# Fitting a minibinder to a DUF3219 protein

A tyrosine on a strand of the target, a DUF3219 family protein from Bacillaceae, met the starting binder in two ways. Its backbone paired with the binder's first strand, while the binder's second helix rested against it. Both the structures and the binding effects described here come from computation, not from measurement.

Target sequence: MGKTVALNELTIDADEVELSKAEVGGQSRYQLKLAFKVTHKDYHDVTVELYKNDFLVKVEGAEFHAEIQHYATSVTNLYEEGAVGDFSLTLIEKSN

Starting 70-residue binder: GPNPGEPMWIGITVVEDENGEPEFVLKLTNAPDELKKILEAYFKKNKKSMSAVKLIPKLMEIALEWLKQQ

Co-folded model of the target and the binder:
Amino acid sequence: MGKTVALNELTIDADEVELSKAEVGGQSRYQLKLAFKVTHKDYHDVTVELYKNDFLVKVEGAEFHAEIQHYATSVTNLYEEGAVGDFSLTLIEKSN
Amino acid sequence: GPNPGEPMWIGITVVEDENGEPEFVLKLTNAPDELKKILEAYFKKNKKSMSAVKLIPKLMEIALEWLKQQ
């Protein structure tokens, strides 16, 4: 079983979760790597939320604001009923 | 594609350009060369007017249509 990650109001049951610190602009910032599946039913809601590219992230007891550093998906027709796509997402904590 | 049984992936990485502004880099995994050229051309034409999140669904639509014709 994976771990639960919140991105704003969206809750993701991720297959893989890696929370770490990365050096960005000389400052240590959270970096979150996720692998998760998206079904036909969830595709619209996930896409709408990712479009915002501004996330309050809650994971492993950490809470931080982030934006997309990397976004990838397997080529799957998610408009067909029963389809499942694989998503890979890397988020980086925003500077403020 | 060149590696049957392995999935094709379409991805975008955000990097900084020389002015510190975000720049999108297209990443394609296991895409046939003809399709890769098509996707790269669309990406180059549209990357400055569309966000990464809008680009990936459109690139996927193009890839799926191309695959239907194979």
């Amino acid at each position: 079983m994976g771990k639960t990650v919140a991105l704003n109001e969206l809750t993701i049951d991720a297959d893989e979760v890696e929370l770490s610190k990365a050096e960005v602009g000389g400052q240590s910032r959270y970096q979150l790597k996720l692998a998760f599946k998206v079904t036909h039913k969830d595709y619209h809601d996930v896409t709408v939320e990712l479009y915002k590219n501004d996330f309050l992230v809650k994971v492993e007891g950490a809470e931080f604001h982030a934006e997309i550093q990397h976004y990838a998906t397997s080529v799957t027709n998610l408009y067909e009923e029963g389809a499942v796509g694989d998503f890979s997402l890397t988020l980086i904590e925003k500077s403020n | 594609g060149p590696n049957p049984g392995e999935p094709m992936w379409i991805g975008i990485t955000v990097v900084e350009d020389e002015n510190g502004e975000p720049e999108f880099v297209l990443k394609l995994t296991n895409a046939p060369d003809e399709l890769k050229k098509i996707l790269e051309a669309y990406f180059k034409k549209n990357k400055k007017s569309m966000s990464a999140v809008k680009l990936i669904p459109k690139l996927m639509e193009i890839a799926l249509e191309w695959l239907k014709q194979q």

That tyrosine was target Y71. Each step below altered the parent sequence, meaning the best design up to that point, and every substitution was in the binder.

## 1. M8V and I56Y

Together, M8V and I56Y sharply reduced predicted binding. In the loop before the first strand, valine kept methionine's backbone hydrogen bond and contact with target V75. On the second helix, Y56 reached target Y51 as well as Y71, but binder V53 lost target L50 and Y71. The ring may have displaced its neighbors, though either substitution could have been costly.

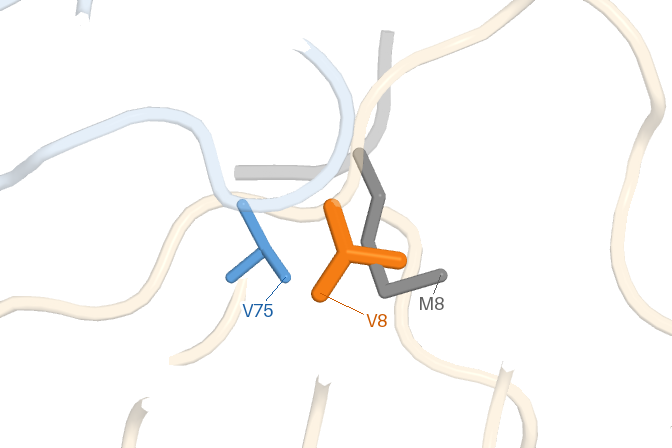
M8V beside target V75, with the old side chain gray, the new one orange and target residues blue. Throughout, dashed lines are the polar contacts of just the one model drawn; only those that persist from model to model count as bonds in the text.

## 2. W9H and I12N

Predicted binding was greatly reduced by W9H and I12N, both in the first strand. W9 had covered target A72, T73, S74, D86 and F87, while I12 made backbone hydrogen bonds with target H70 and Y71. The variant could not be placed reliably, so the loss of nonpolar surface is only a possible cause.

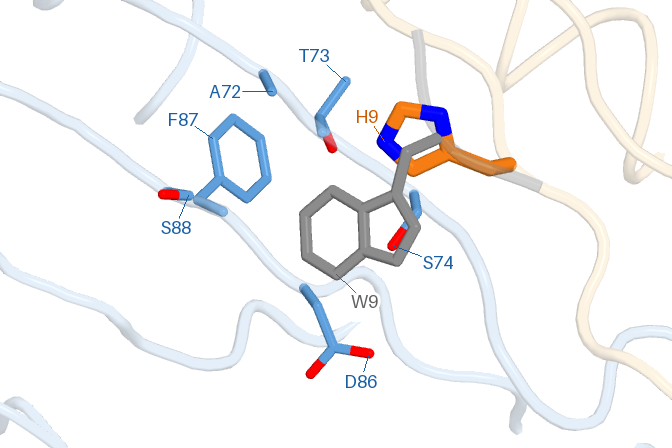
W9H with target A72, T73, S74, D86 and F87.

## 3. I56F

I56F alone reduced predicted binding. Isoleucine had touched target Y71, and phenylalanine added target Y51 and T73. However, binder V53 again lost target L50 and Y71, and binder K54 stopped resting against target Y51. The ring apparently gained its contacts at the expense of the helix's fit.

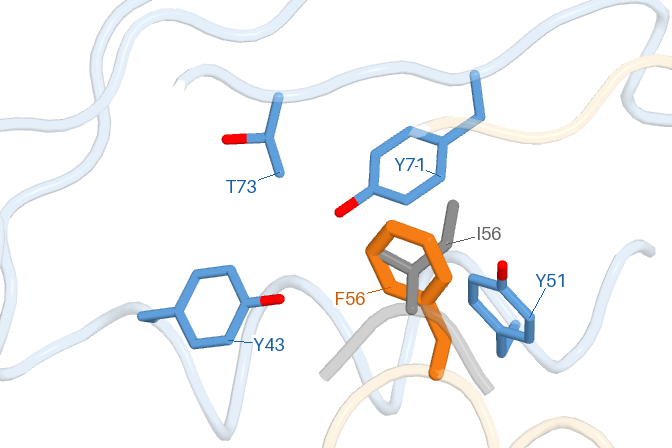
I56F near target Y51, Y71 and T73, with the old binder overlaid on the new pose.

## 4. M8R and G11S

Combining M8R with G11S reduced predicted binding severely. M8 had lain against target V75, and G11, in the strand, had only grazed target Y71 and A72. Both replacements added polarity, but no dependable bound structure emerged to explain the result.

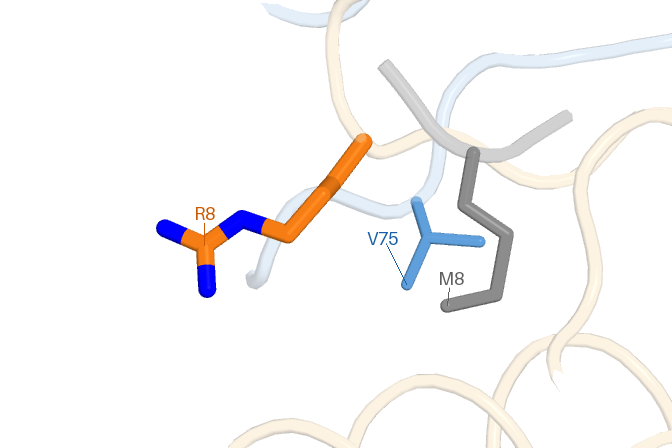
M8R near target V75, with the variant overlaid on the earlier pose.

## 5. V53E

With V53E, predicted binding was reduced. This helix valine had nestled among target L50, Y51 and Y71, whereas glutamate merely brushed target T47 and V48. A charged carboxylate probably suited the largely nonpolar patch poorly, since burying it means stripping away water.

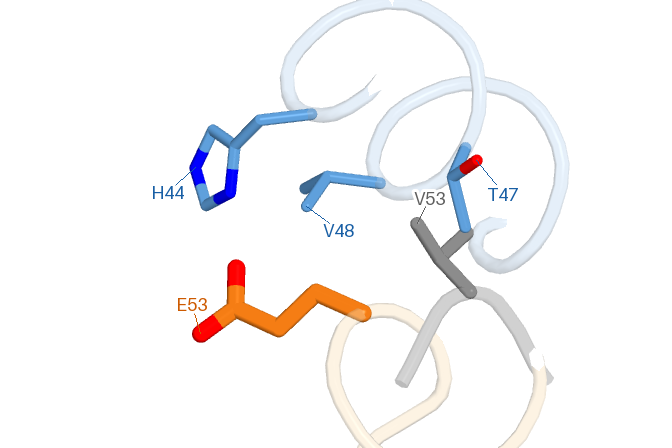
V53E near target H44, T47 and V48, with the old binder overlaid on the new pose.

## 6. I12Q

The strand substitution I12Q reduced predicted binding. Glutamine preserved the backbone hydrogen bonds to target H70 and Y71 and also leaned on the latter, so the contacts do not explain the loss. Isoleucine's stronger preference for strands may have mattered.

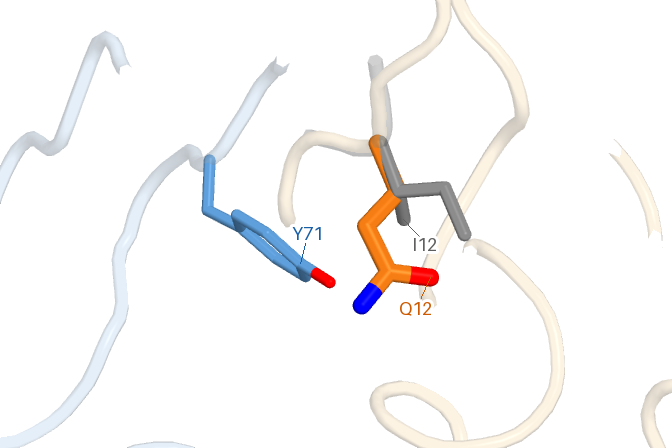
I12Q beside target Y71.

## 7. L64N and W66Y

L64N and W66Y, late in the second helix, reduced predicted binding. L64 had sat against the target loop of V75, T76 and N77, which the polar asparagine hardly reached. Neither residue at binder position 66 had a lasting target contact. Weaker loop packing is a plausible cause, although W66Y could have affected the binder's own fold.

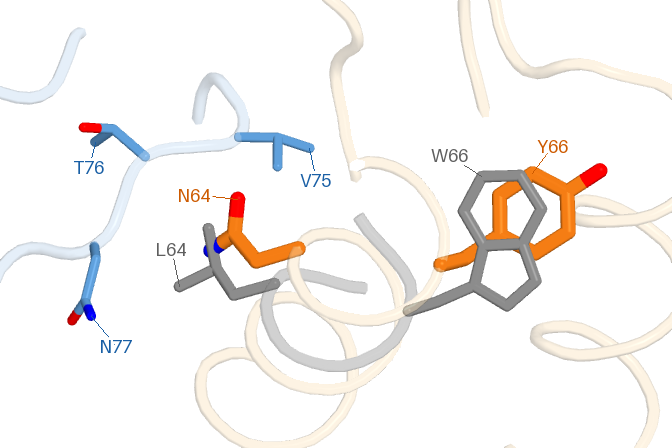
L64N and W66Y with target V75, T76 and N77.

## 8. I10H

On its own, I10H greatly reduced predicted binding. I10 had paired its backbone with target T73 and set its side chain against target V75. The variant had no trustworthy placement, but a polar ring was probably a poor substitute for a nonpolar, strand-favoring side chain.

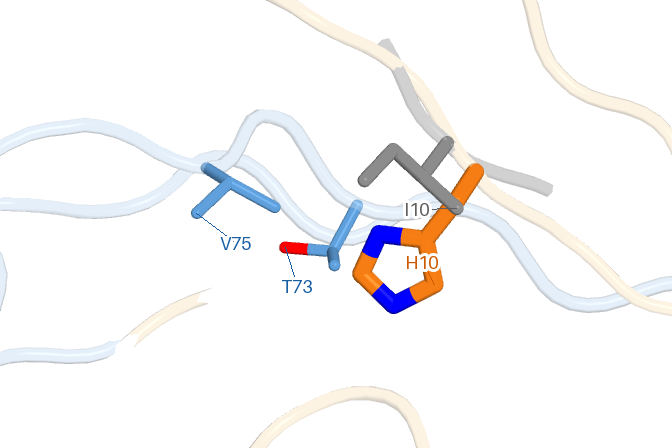
I10H with target T73 and V75.

## 9. G11I and L64Y

A large reduction in predicted binding followed G11I and L64Y. Isoleucine gave the strand a firmer contact with target A72. Tyrosine, though, traded leucine's contacts with target V75, T76 and N77 for target L78. Added bulk at either position may have disturbed the fit.

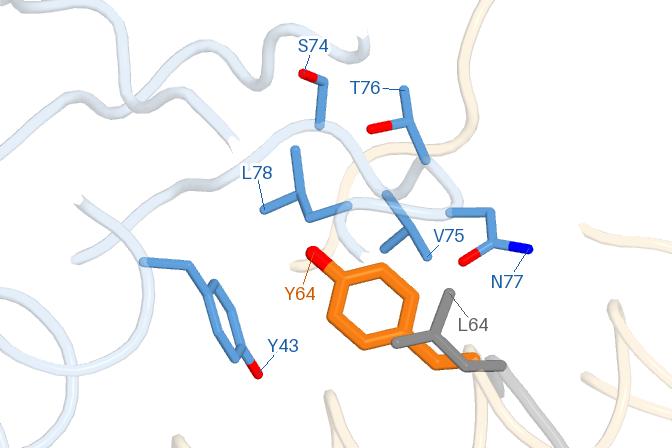
L64Y near target V75, T76, N77 and L78, with the old binder overlaid on the new pose.

## 10. I56W and L64F

The helix substitutions I56W and L64F strongly reduced predicted binding. W56 spread from target Y71 to Y51 and T73, while F64 kept target V75 but exchanged T76 and N77 for L78 and Y79. Binder V53 lost target Y71, again suggesting that large rings unsettled the helix.

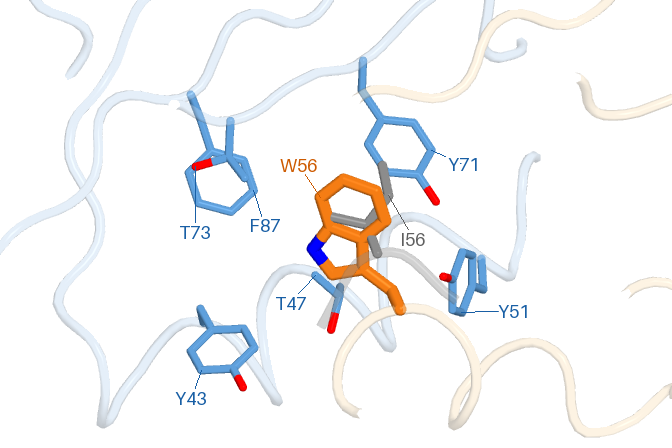
I56W near target Y51, Y71 and T73, with the old binder overlaid on the new pose.

## 11. M8K

M8K was enough to reduce predicted binding sharply. Lysine retained both the backbone hydrogen bond and the contact with target V75, leaving no visible explanation. Methionine's long, uncharged side chain may simply have been a better neighbor for that valine.

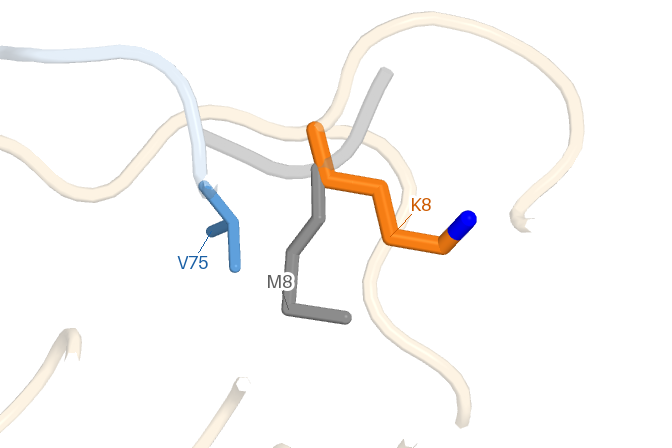
M8K beside target V75.

## 12. W9F and I56F

Predicted binding was reduced when W9F accompanied I56F. The smaller ring at position 9 kept target A72, T73, S74 and D86 but lost F87. F56 added target Y51, while binder V53 and K54 lost the same contacts as in step 3, pointing to similar crowding. The starting design remained the parent sequence.

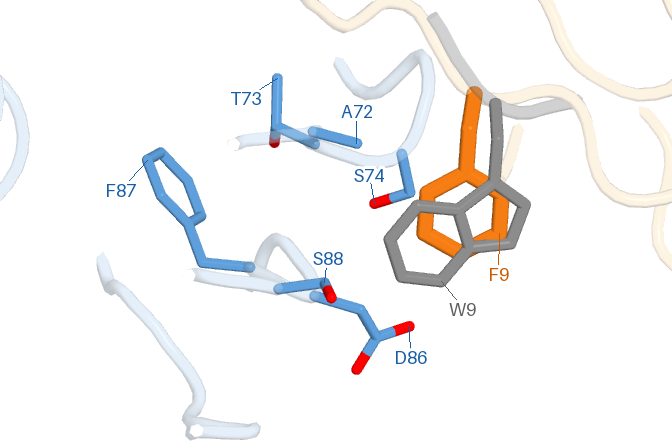
W9F with target A72, T73, S74, D86 and F87.

## 13. W9F and S51I

Pairing W9F with S51I improved predicted binding. F9 again kept tryptophan's contacts apart from target F87. In the loop before the second helix, serine had skimmed target Y51, and isoleucine found no consistent partner. Elsewhere, binder F24 gained target I68. These contacts do not clearly explain the gain, and neither substitution was tested alone. Both entered the parent sequence.

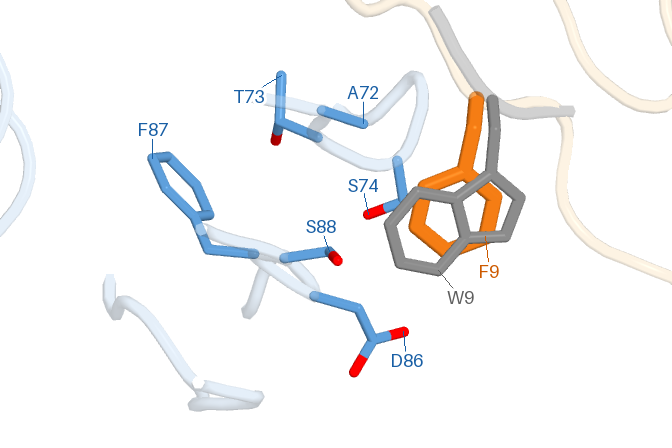
W9F among target A72, T73, S74, D86 and F87.

## 14. P57D

P57D improved predicted binding and was carried forward. Proline had rested against target Y51, whereas aspartate formed a hydrogen bond with it. Binder I51 now met that tyrosine too, although binder F9 lost target A72 and binder F24 lost target I68. A carboxylate is a good partner for a tyrosine hydroxyl, and removing proline may also have steadied the helix.

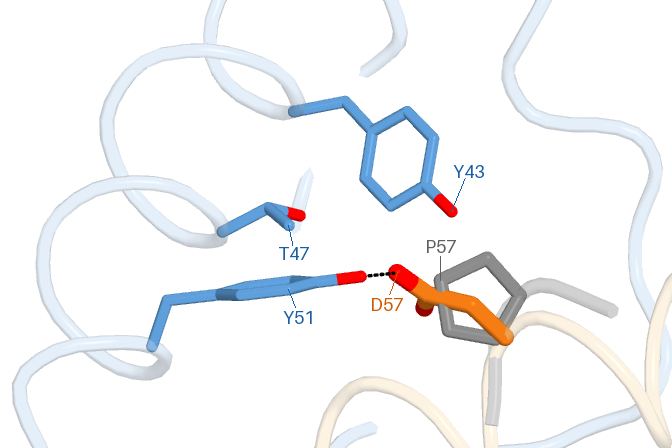
P57D with target Y43, T47 and Y51.

## 15. V53L and K54Y

Introducing V53L and K54Y greatly reduced predicted binding. Leucine kept target Y51 and Y71 but left target L50 for target N53 and I68. Y54 touched target Y51 as lysine had, while binder I51 lost that contact. This end of the helix may have had little room for extra bulk.

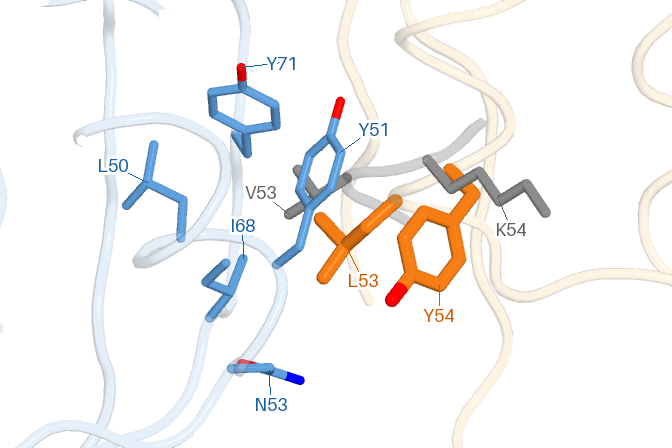
V53L and K54Y with target L50, Y51, N53, I68 and Y71.

## 16. A52I and M60N

Predicted binding improved with A52I and M60N, and both joined the parent sequence. Alanine had made no lasting target contact, but isoleucine reached target I68 and Y71. Farther along the helix, asparagine replaced methionine's contacts at target S74 and V75 with a hydrogen bond to target T73. The new nonpolar contact, the polar bond or both could have been responsible.

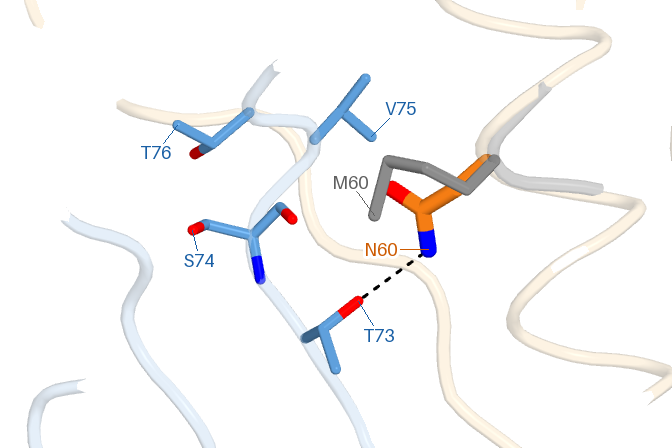
M60N with target T73, S74, V75 and T76.

## 17. I10Y and N60L

I10Y with N60L reduced predicted binding steeply, and neither was kept. Y10 preserved the backbone bond to target T73 and the contact with target V75. L60 touched target V75 but gave up asparagine's hydrogen bond, and binder I52 lost target Y71. Those losses may have contributed, as may the bulkier strand residue.

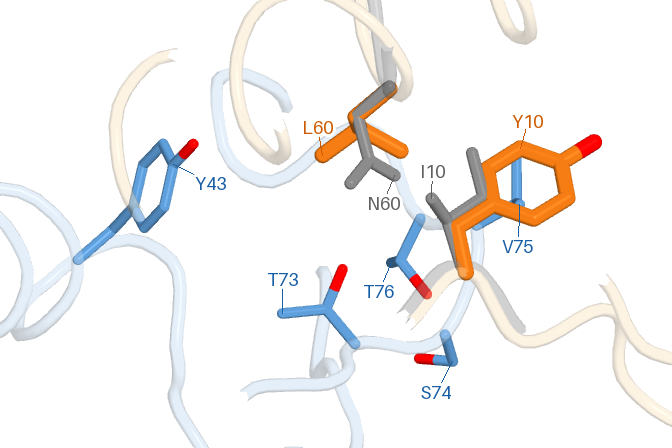
I10Y and N60L with target Y43, T73, S74, V75 and T76.

## What this target wants from a binder

The best design came from step 16 and carried W9F, S51I, A52I, P57D and M60N. Its predicted binding was greatly improved over the start, and its interface was modelled with confidence.

Final sequence: GPNPGEPMFIGITVVEDENGEPEFVLKLTNAPDELKKILEAYFKKNKKSMIIVKLIDKLNEIALEWLKQQ

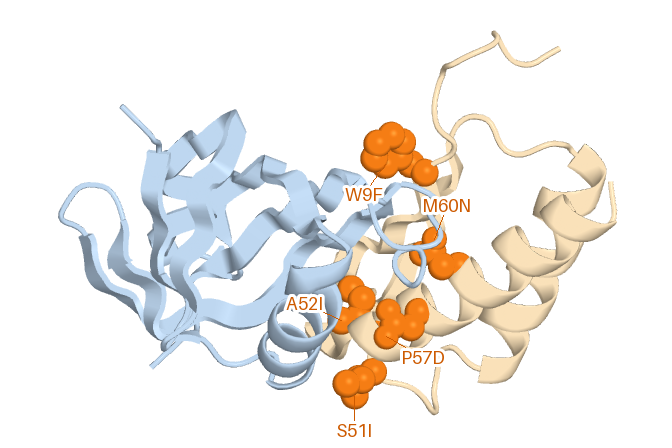
The final complex, with the target pale blue, the binder pale orange and side chains that differ from the start as orange spheres.

The predictions favored a binder segment whose backbone paired with target Q69, Y71, T73 and V75, using V14, I12, I10 and M8 respectively. Side chains mattered even where that pairing survived, since single polar or charged replacements at binder positions 8, 10 and 12 each reduced predicted binding. At position 9, phenylalanine was enough to cover target T73, S74 and D86.

On the helix, the predictions favored modest aliphatic side chains: I52, V53 and I56 around target Y71, and L64 against the target's V75 loop. Short polar residues fitted where they had a hydrogen-bond partner, D57 with target Y51 and N60 with target T73. Of the retained substitutions, only P57D was tested alone.

The changes to avoid, by these predictions, were a negative charge at binder position 53 and aromatic rings at 56. Paired substitutions also cautioned against rings or asparagine at 64 and added bulk at 53 and 54. Larger side chains often touched more of the target while predicted binding fell, so a new contact was best judged alongside what its neighbors lost.